# An antibody Fv against an HPr phosphocarrier protein

An arginine near the start of a helix is the landmark of this site on the target, an HPr family phosphocarrier protein from Lachnospiraceae. The site also takes in a hydrophobic patch on another helix and the glutamate that ends the chain.

Target sequence: MKKESIEILAPEGLHARPAGVIVKEAAKFASEIKLAKGAKEVNAKKLISVLSLGAKKGEVVVLTVEGADEDAAFDKIKTLILEAE

Starting Fv: VH: DVQLQESGPSLVKPSQTLSLTCSVTGDSIDEDTWSWIRKFPGNRLEYMGFVDPLGKTKYNPSLKSRISITRDTSKNQYYLDLNSVTTEDTATYYCANYNDDYWGQGTLVTVSA VL: DIVLTQSPATLSVTPGNSVSLSCRASQSVRKYLHWYQQKSHESPRLLIKYANELDSGIPSRFSGSGSGTDFTLSINSVETEDFGMYFCQQISRRYDTFGGGTKLEIK

Here is the predicted structure of the unmutated complex.
Amino acid sequence: MKKESIEILAPEGLHARPAGVIVKEAAKFASEIKLAKGAKEVNAKKLISVLSLGAKKGEVVVLTVEGADEDAAFDKIKTLILEAE
Amino acid sequence: DVQLQESGPSLVKPSQTLSLTCSVTGDSIDEDTWSWIRKFPGNRLEYMGFVDPLGKTKYNPSLKSRISITRDTSKNQYYLDLNSVTTEDTATYYCANYNDDYWGQGTLVTVSA
Amino acid sequence: DIVLTQSPATLSVTPGNSVSLSCRASQSVRKYLHWYQQKSHESPRLLIKYANELDSGIPSRFSGSGSGTDFTLSINSVETEDFGMYFCQQISRRYDTFGGGTKLEIK
Repeated sequence: MKKESIEILAPEGLHARPAGVIVKEAAKFASEIKLAKGAKEVNAKKLISVLSLGAKKGEVVVLTVEGADEDAAFDKIKTLILEAE
Repeated sequence: DVQLQESGPSLVKPSQTLSLTCSVTGDSIDEDTWSWIRKFPGNRLEYMGFVDPLGKTKYNPSLKSRISITRDTSKNQYYLDLNSVTTEDTATYYCANYNDDYWGQGTLVTVSA
Repeated sequence: DIVLTQSPATLSVTPGNSVSLSCRASQSVRKYLHWYQQKSHESPRLLIKYANELDSGIPSRFSGSGSGTDFTLSINSVETEDFGMYFCQQISRRYDTFGGGTKLEIK
């Protein structure tokens, strides 16, 4: 299992565009991939779930990845979150 | 595989409402953001708007008083309604998903008396 | 609104030669610009994402460059199947807009 806090840098947060990219890439991995903000934890493979976090610029999300391909999945999804614009 | 298919009338009279349906197969419409785009004679493309998984819409400001995008998740369809059409609304209308590159094949709608 | 101006409007080329198509934005869209190809009677086909990322299944003779306001689509050694319309699209945080298109035709 890999788990890390990541600050949202995207000016509009994880809005429809970056959320969609994250979800599409997450679906390619077998690992369970979760994003949390505060007490709310969601499946990062579901677009409605990621959007429901309402993650805004400057907020911190916790990325949790667990599975056979967790290292590759974690690195990819973390990169997408940090590079979201 | 995700597939999109537009359907609706090919001819609409001025002042009426243009109503189109996009049928989606291979994925649930709950899982993406869905949009409408149109192509005018002369090859100009115009982005019309979208509806997201939370049911929120965003419309091109030039159309905002005339456009409505809705969905029916039980039928896996989403819809375009464009009110008070004129001949300037003659175009090929495409449905597409917002974050992926899937497009329908397009449907030509002519607005003519 | 962000206006995208594509030039030239029409570009005639002999197959085997290389071409570049221009898209200029009225204000910075950073890297948030896509390129599409549309042949007669077909839906638009995504070629390039985020200014320079080749979409899956697109031949490597296509490439994109630029950022901010000035963008280029390059086609190295044009093939006969490449003729048609090319559009740029900005996908910044506001609603998307399209350029007016460039028609690539056989010389």

Nothing here is measured: all structures and effects on binding are computed predictions. Numbering is sequential along each chain, with binder residues marked VH or VL. Each mutant is made from the current lead, the best design so far, and compared with it.

In the starting model, VH Y98, VL I91 and VL D96 surround that arginine, target R17. VH P53 and L54 cover the patch formed by target L47, I48 and L51, while VL R30 and Y32 meet target E85.

## The VH loops

The first mutant changes P to T at position 53 of VH, in CDR-H2, where proline rests against target L47, I48 and L51. After this mutation, the binder is predicted to show a large loss in affinity relative to the starting design. No reliable bound arrangement emerges, so the cause is an inference: threonine brings a hydroxyl to a nonpolar patch and removes the ring that restrains the loop. Proline stays.

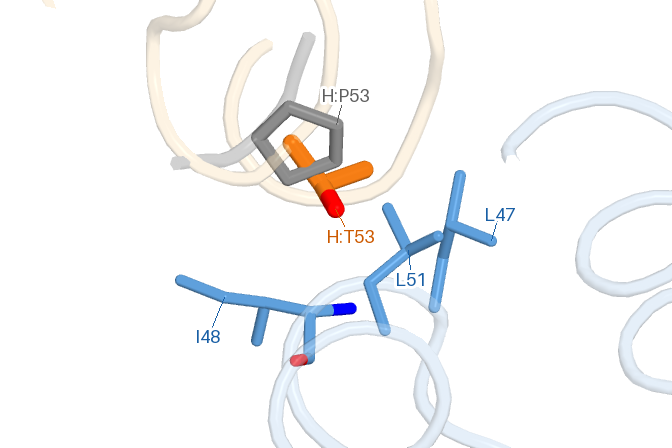
P to T at VH position 53, laid onto the earlier pose, with the old side chain gray, the new one orange and target L47, I48 and L51 blue. Throughout, dashed lines are the polar contacts of just the one model drawn; the text goes by what most predictions agree on, which may be fewer bonds.

In CDR-H3, VH Y98 lies against target A16 and R17 and makes a backbone hydrogen bond to R17. For Y to N at position 98, the predicted outcome is essentially no change in affinity. Asparagine only grazes R17, so the lost contacts do not explain the tie, though an aromatic ring appears dispensable in this background. The current lead keeps tyrosine.

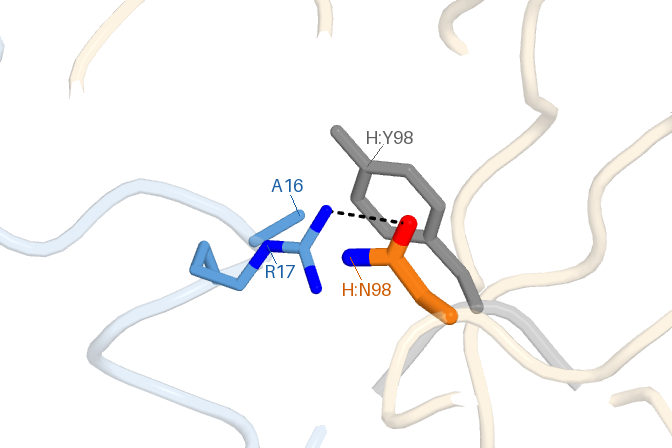
Y to N at VH position 98, beside target A16 and R17.

The mutation E to N at position 31 of VH replaces a CDR-H1 glutamate that just brushes target K46 and L47. It is a predicted gain for binding, and this mutant becomes the current lead. Asparagine has only a glancing contact with L47, while VH Y98 picks up a hydrogen bond to target R17. The benefit may be indirect, perhaps through removing a charge from the edge of the hydrophobic patch.

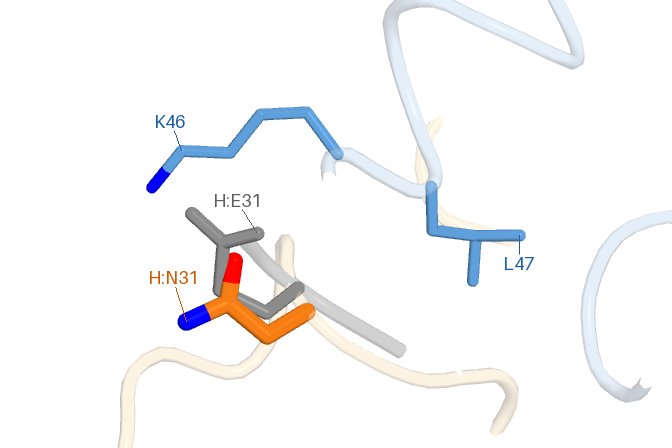
E to N at VH position 31, with target K46 and L47.

## CDR-L3 at target E85 and R17

VL S92, in CDR-L3, scarcely reaches target R17. After S to R at position 92, the binder is expected to show a gain in affinity over the current lead. The long side chain lies along target E85 and forms a salt bridge with it, although the newly acquired hydrogen bond from VH Y98 disappears. A positive charge plausibly suits this acidic end of the target, and the mutation is carried forward.

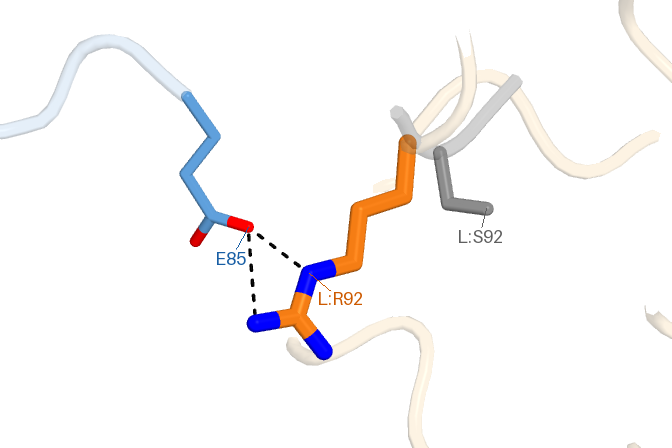
S to R at VL position 92, with target E85.

In the same loop, VL D96 forms a salt bridge with target R17. For D to R at position 96, the predicted outcome is a large loss of affinity. The new arginine hardly meets R17, which instead contacts VL Y32 and makes backbone hydrogen bonds with VL I91 and R92. These apparently cannot make up for replacing an attractive pair with like charges. Aspartate is retained.

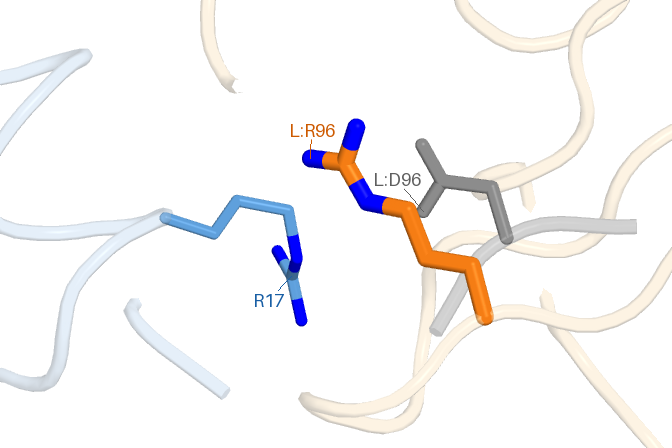
D to R at VL position 96, with target R17.

## Around target R17 and the hydrophobic patch

The mutation Y to R at position 98 of VH removes the ring lying against target A16 and R17. It is a large loss for predicted binding and is dropped. The model cannot place this mutant on the target with confidence. A likely cause is repulsion between the introduced arginine and target R17.

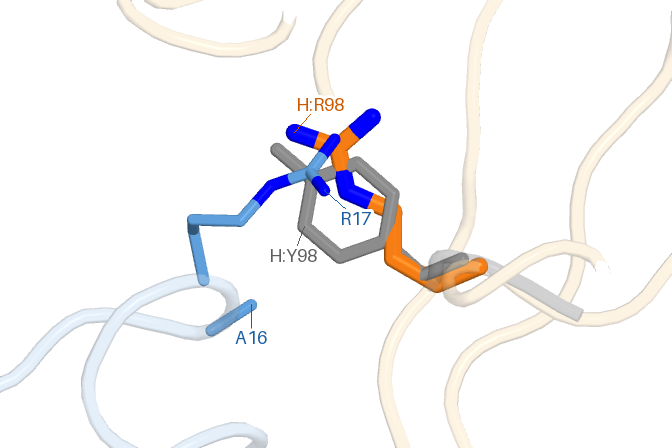
Y to R at VH position 98, with target A16 and R17.

Another mutant has D to K at position 96 of VL, exchanging the salt-bridge partner of target R17 for a flexible amine. With it, the binder is predicted to show far lower affinity than the current lead. The bound geometry is uncertain, but lysine, like arginine, would put a positive charge where R17 has been meeting a negative one. The lead is unchanged.

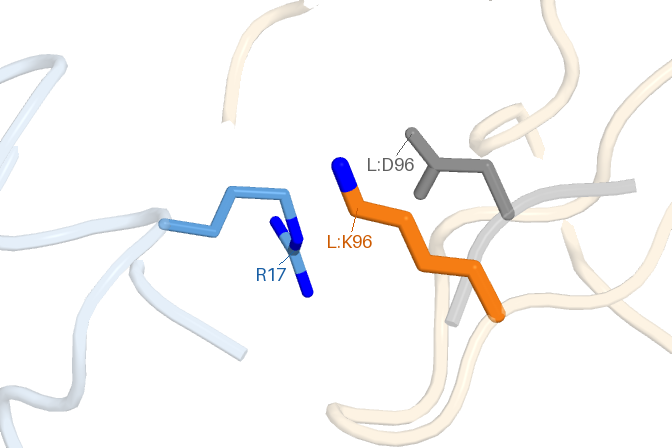
D to K at VL position 96, beside target R17.

With Y to W at position 98 of VH, a larger aromatic takes the place of the ring at target A16 and R17. The predicted outcome is a loss of affinity. Tryptophan still lies against both residues, but the backbone hydrogen bond to R17 is absent. Its bulk may fit this space less comfortably, and it is not adopted.

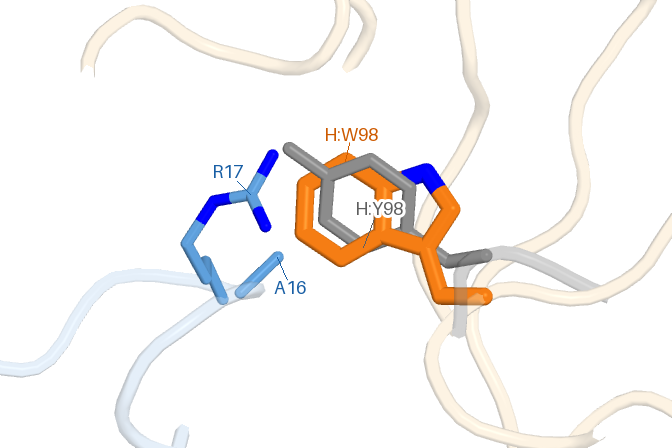
Y to W at VH position 98, with target A16 and R17.

The mutation D to L at position 96 of VL swaps the carboxylate paired with target R17 for a nonpolar side chain of similar shape. This is a large computed loss for binding, and no dependable complex results. Because leucine adds no positive charge, repulsion alone cannot account for the results here, which suggests that the salt bridge itself matters. Aspartate stays.

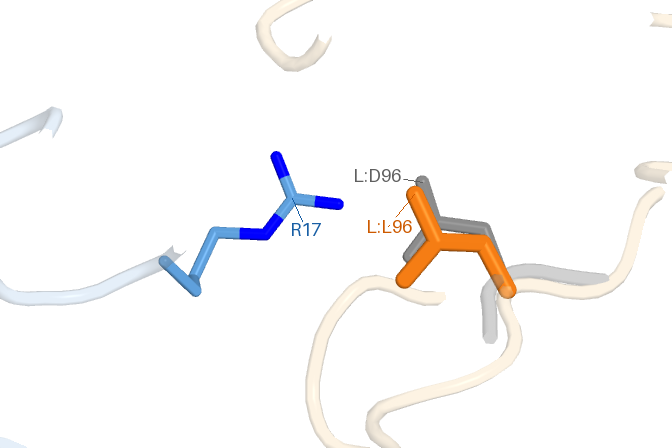
D to L at VL position 96, laid onto the earlier pose beside target R17.

Back in CDR-H2, P to D at position 53 of VH replaces the proline covering target L47, I48 and L51. After this mutation, the binder is expected to fall far below the current lead in affinity. Its position on the target is unresolved. Burying a carboxylate among hydrophobic side chains is probably costly, and, as with threonine, the loop may lose its shape. Proline is kept.

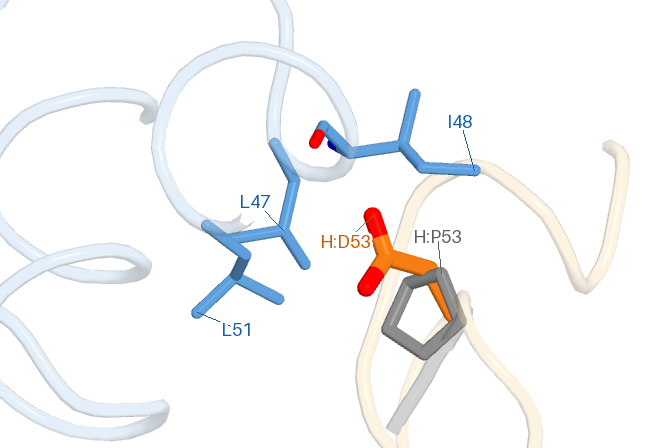
P to D at VH position 53, laid onto the earlier pose with target L47, I48 and L51.

## CDR-H3 along the helix from target A16 to K24

The mutation Y to F at position 98 of VH takes only the hydroxyl off the ring that contacts target A16 and R17. The predicted outcome is a gain of affinity, making this mutant the current lead. Phenylalanine keeps both contacts without the backbone hydrogen bond, and a salt bridge to target K24 passes from VH D101 to VH D100.

Tryptophan lacks that hydrogen bond too, so its absence is unlikely to decide the result. One reading is that a compact ring fits well, while tyrosine's hydroxyl carries a cost that leaves it level with asparagine.

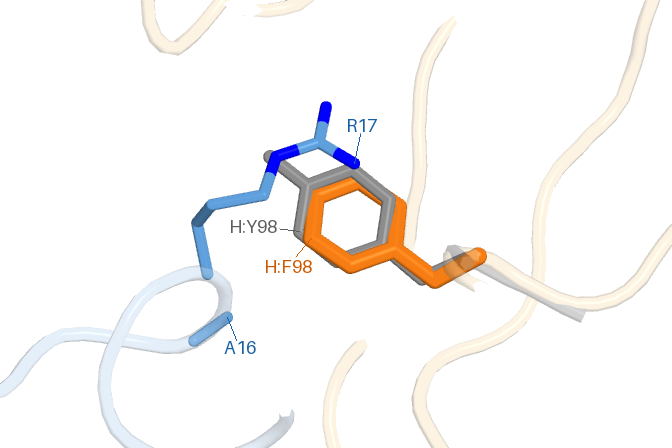
Y to F at VH position 98, with target A16 and R17.

VH D101 now has no stable contact with the target. Changing D to S at position 101 is predicted to be binding-neutral. Serine makes no lasting contact either, and elsewhere VL R94 comes away from target H15. With VH D100 serving target K24, the neighboring aspartate seems to add little. The mutation is not carried forward.

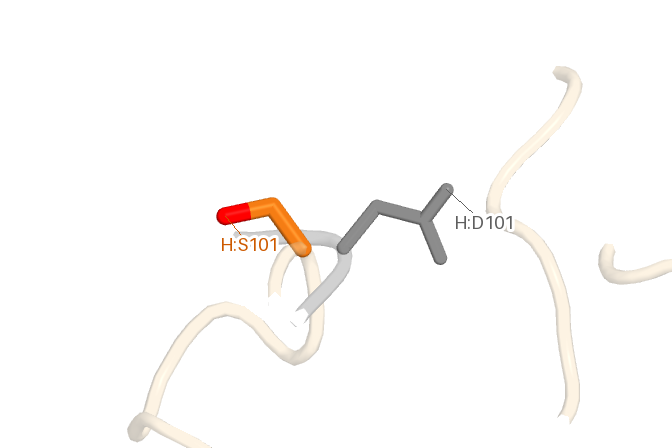
D to S at VH position 101, with no target residue close enough to be drawn.

## CDR-L3 at target E85, E12 and H15

In the current lead, VL R92 holds a salt bridge to target E85. After R to Y at position 92, the binder is predicted to show a loss in affinity. Tyrosine lies against E85, as does VL Y32, and VL R93 takes up a salt bridge to it. Meanwhile VL R94 loses its contacts with target E12 and H15. The rearranged contacts appear to be an incomplete substitute, and arginine is kept.

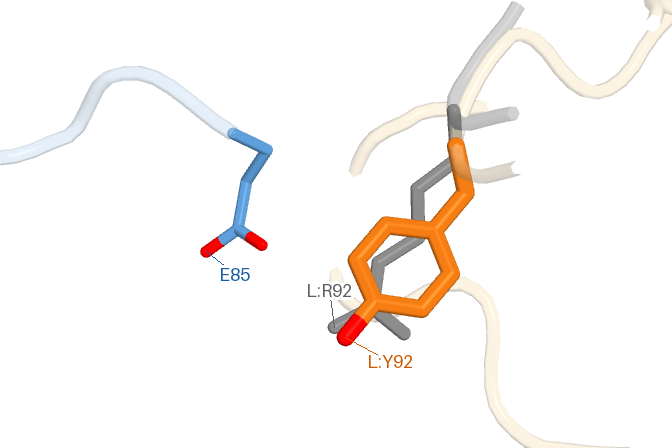
R to Y at VL position 92, with target E85.

VL R94 rests on target E12 and H15 and forms a salt bridge with E12. For R to Q at position 94, the predicted outcome is about the same affinity. Glutamine has no persistent target contact, VH N99 loses its hydrogen bond to target R17, and the bridge to target K24 moves back from VH D100 to D101. The E12 pairing may be worth little, as is common for salt bridges exposed to water. The lead stays as it is.

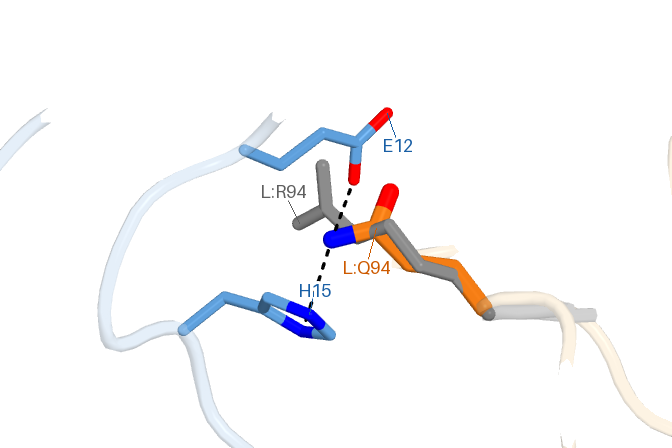
R to Q at VL position 94, with target E12 and H15.

The mutation R to K at position 92 of VL preserves the charge that pairs with target E85. It is a loss for predicted binding. Lysine still forms the salt bridge, so the contacts do not explain the difference. Arginine's longer reach and broad guanidinium group may offer better geometry, and it remains in the lead.

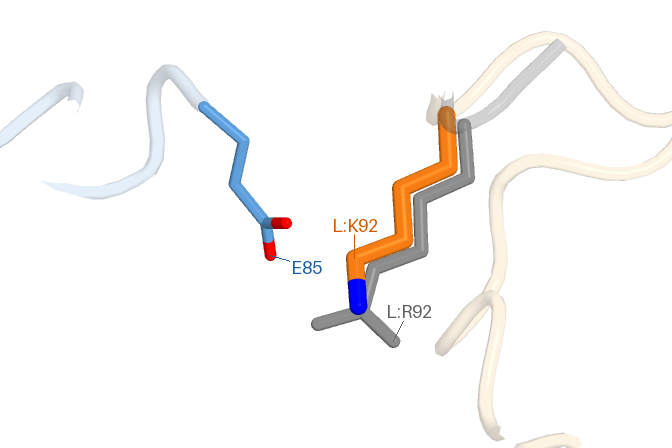
R to K at VL position 92, beside target E85.

The same exchange, R to K at position 94 of VL, alters the side chain meeting target E12 and H15. The binder is then expected to show parity in affinity with the current lead. Lysine holds on to neither residue, which agrees with glutamine in suggesting that these contacts are optional. The mutation is not adopted.

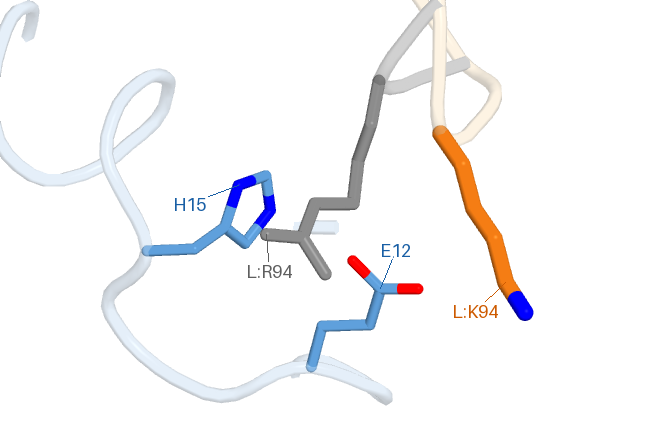
R to K at VL position 94, with target E12 and H15.

## CDR-H2 at target I48 and L51

VH L54 sits against target I48 and L51. For L to V at position 54, which shortens the side chain but keeps it nonpolar, the predicted outcome is a large loss of affinity. Valine makes no sustained target contact. Also lost are the VH N99 hydrogen bond to target R17, the VH D100 bridge to target K24 and the VL R94 contact with target H15. Leucine's reach may help seat the whole Fv, and it is retained.

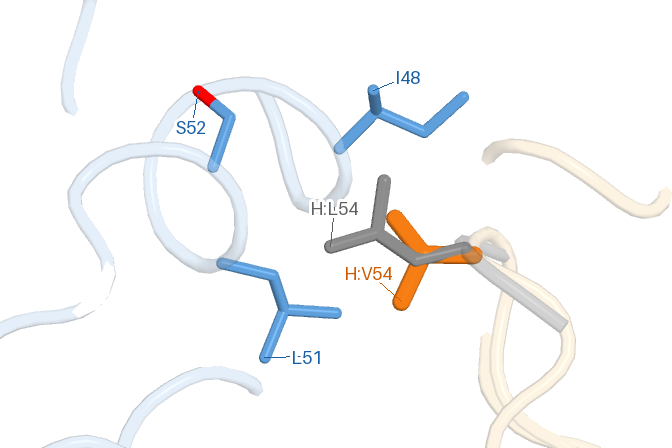
L to V at VH position 54, with target I48, L51 and S52.

## The whole interface

The best design overall combines E to N at VH position 31, Y to F at VH position 98 and S to R at VL position 92. Its predicted binding is far better than that of the starting Fv, and its interface is modelled with moderate confidence.

Final Fv: VH: DVQLQESGPSLVKPSQTLSLTCSVTGDSIDNDTWSWIRKFPGNRLEYMGFVDPLGKTKYNPSLKSRISITRDTSKNQYYLDLNSVTTEDTATYYCANFNDDYWGQGTLVTVSA VL: DIVLTQSPATLSVTPGNSVSLSCRASQSVRKYLHWYQQKSHESPRLLIKYANELDSGIPSRFSGSGSGTDFTLSINSVETEDFGMYFCQQIRRRYDTFGGGTKLEIK

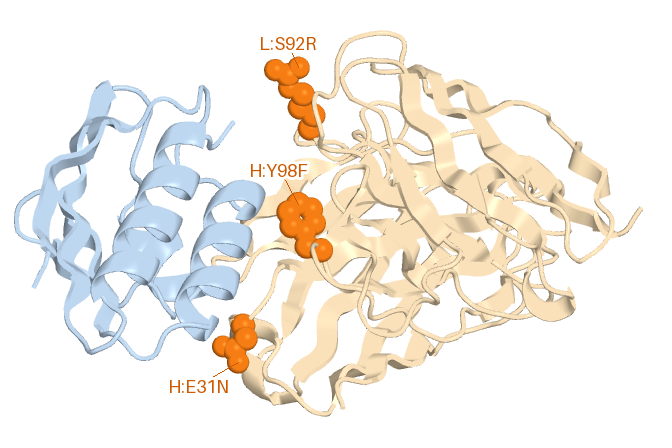
The final complex, with the target pale blue, the binder pale orange and the side chains that differ from the start as orange spheres.

The predictions favor a binder that holds both target R17 and the hydrophobic patch. At R17, they favor aspartate at VL 96 for the salt bridge and phenylalanine at VH 98 as a compact, nonpolar cover that also reaches target A16. On target L47, I48 and L51, they favor the rigid proline at VH 53 and the full length of leucine at VH 54.

Around that core, arginine at VL 92 is preferred opposite target E85, and asparagine is preferred to glutamate at VH 31. VL 94 and VH 101 tolerate the replacements tried.

The changes the predictions disfavor most are a positive charge at VH 98 or VL 96, removal of the acid at VL 96, a polar replacement for VH P53 and shortening VH L54 to valine. Tryptophan at VH 98 and lysine or tyrosine at VL 92 carry smaller predicted costs, so size and shape appear to matter even when aromatic character or charge is preserved.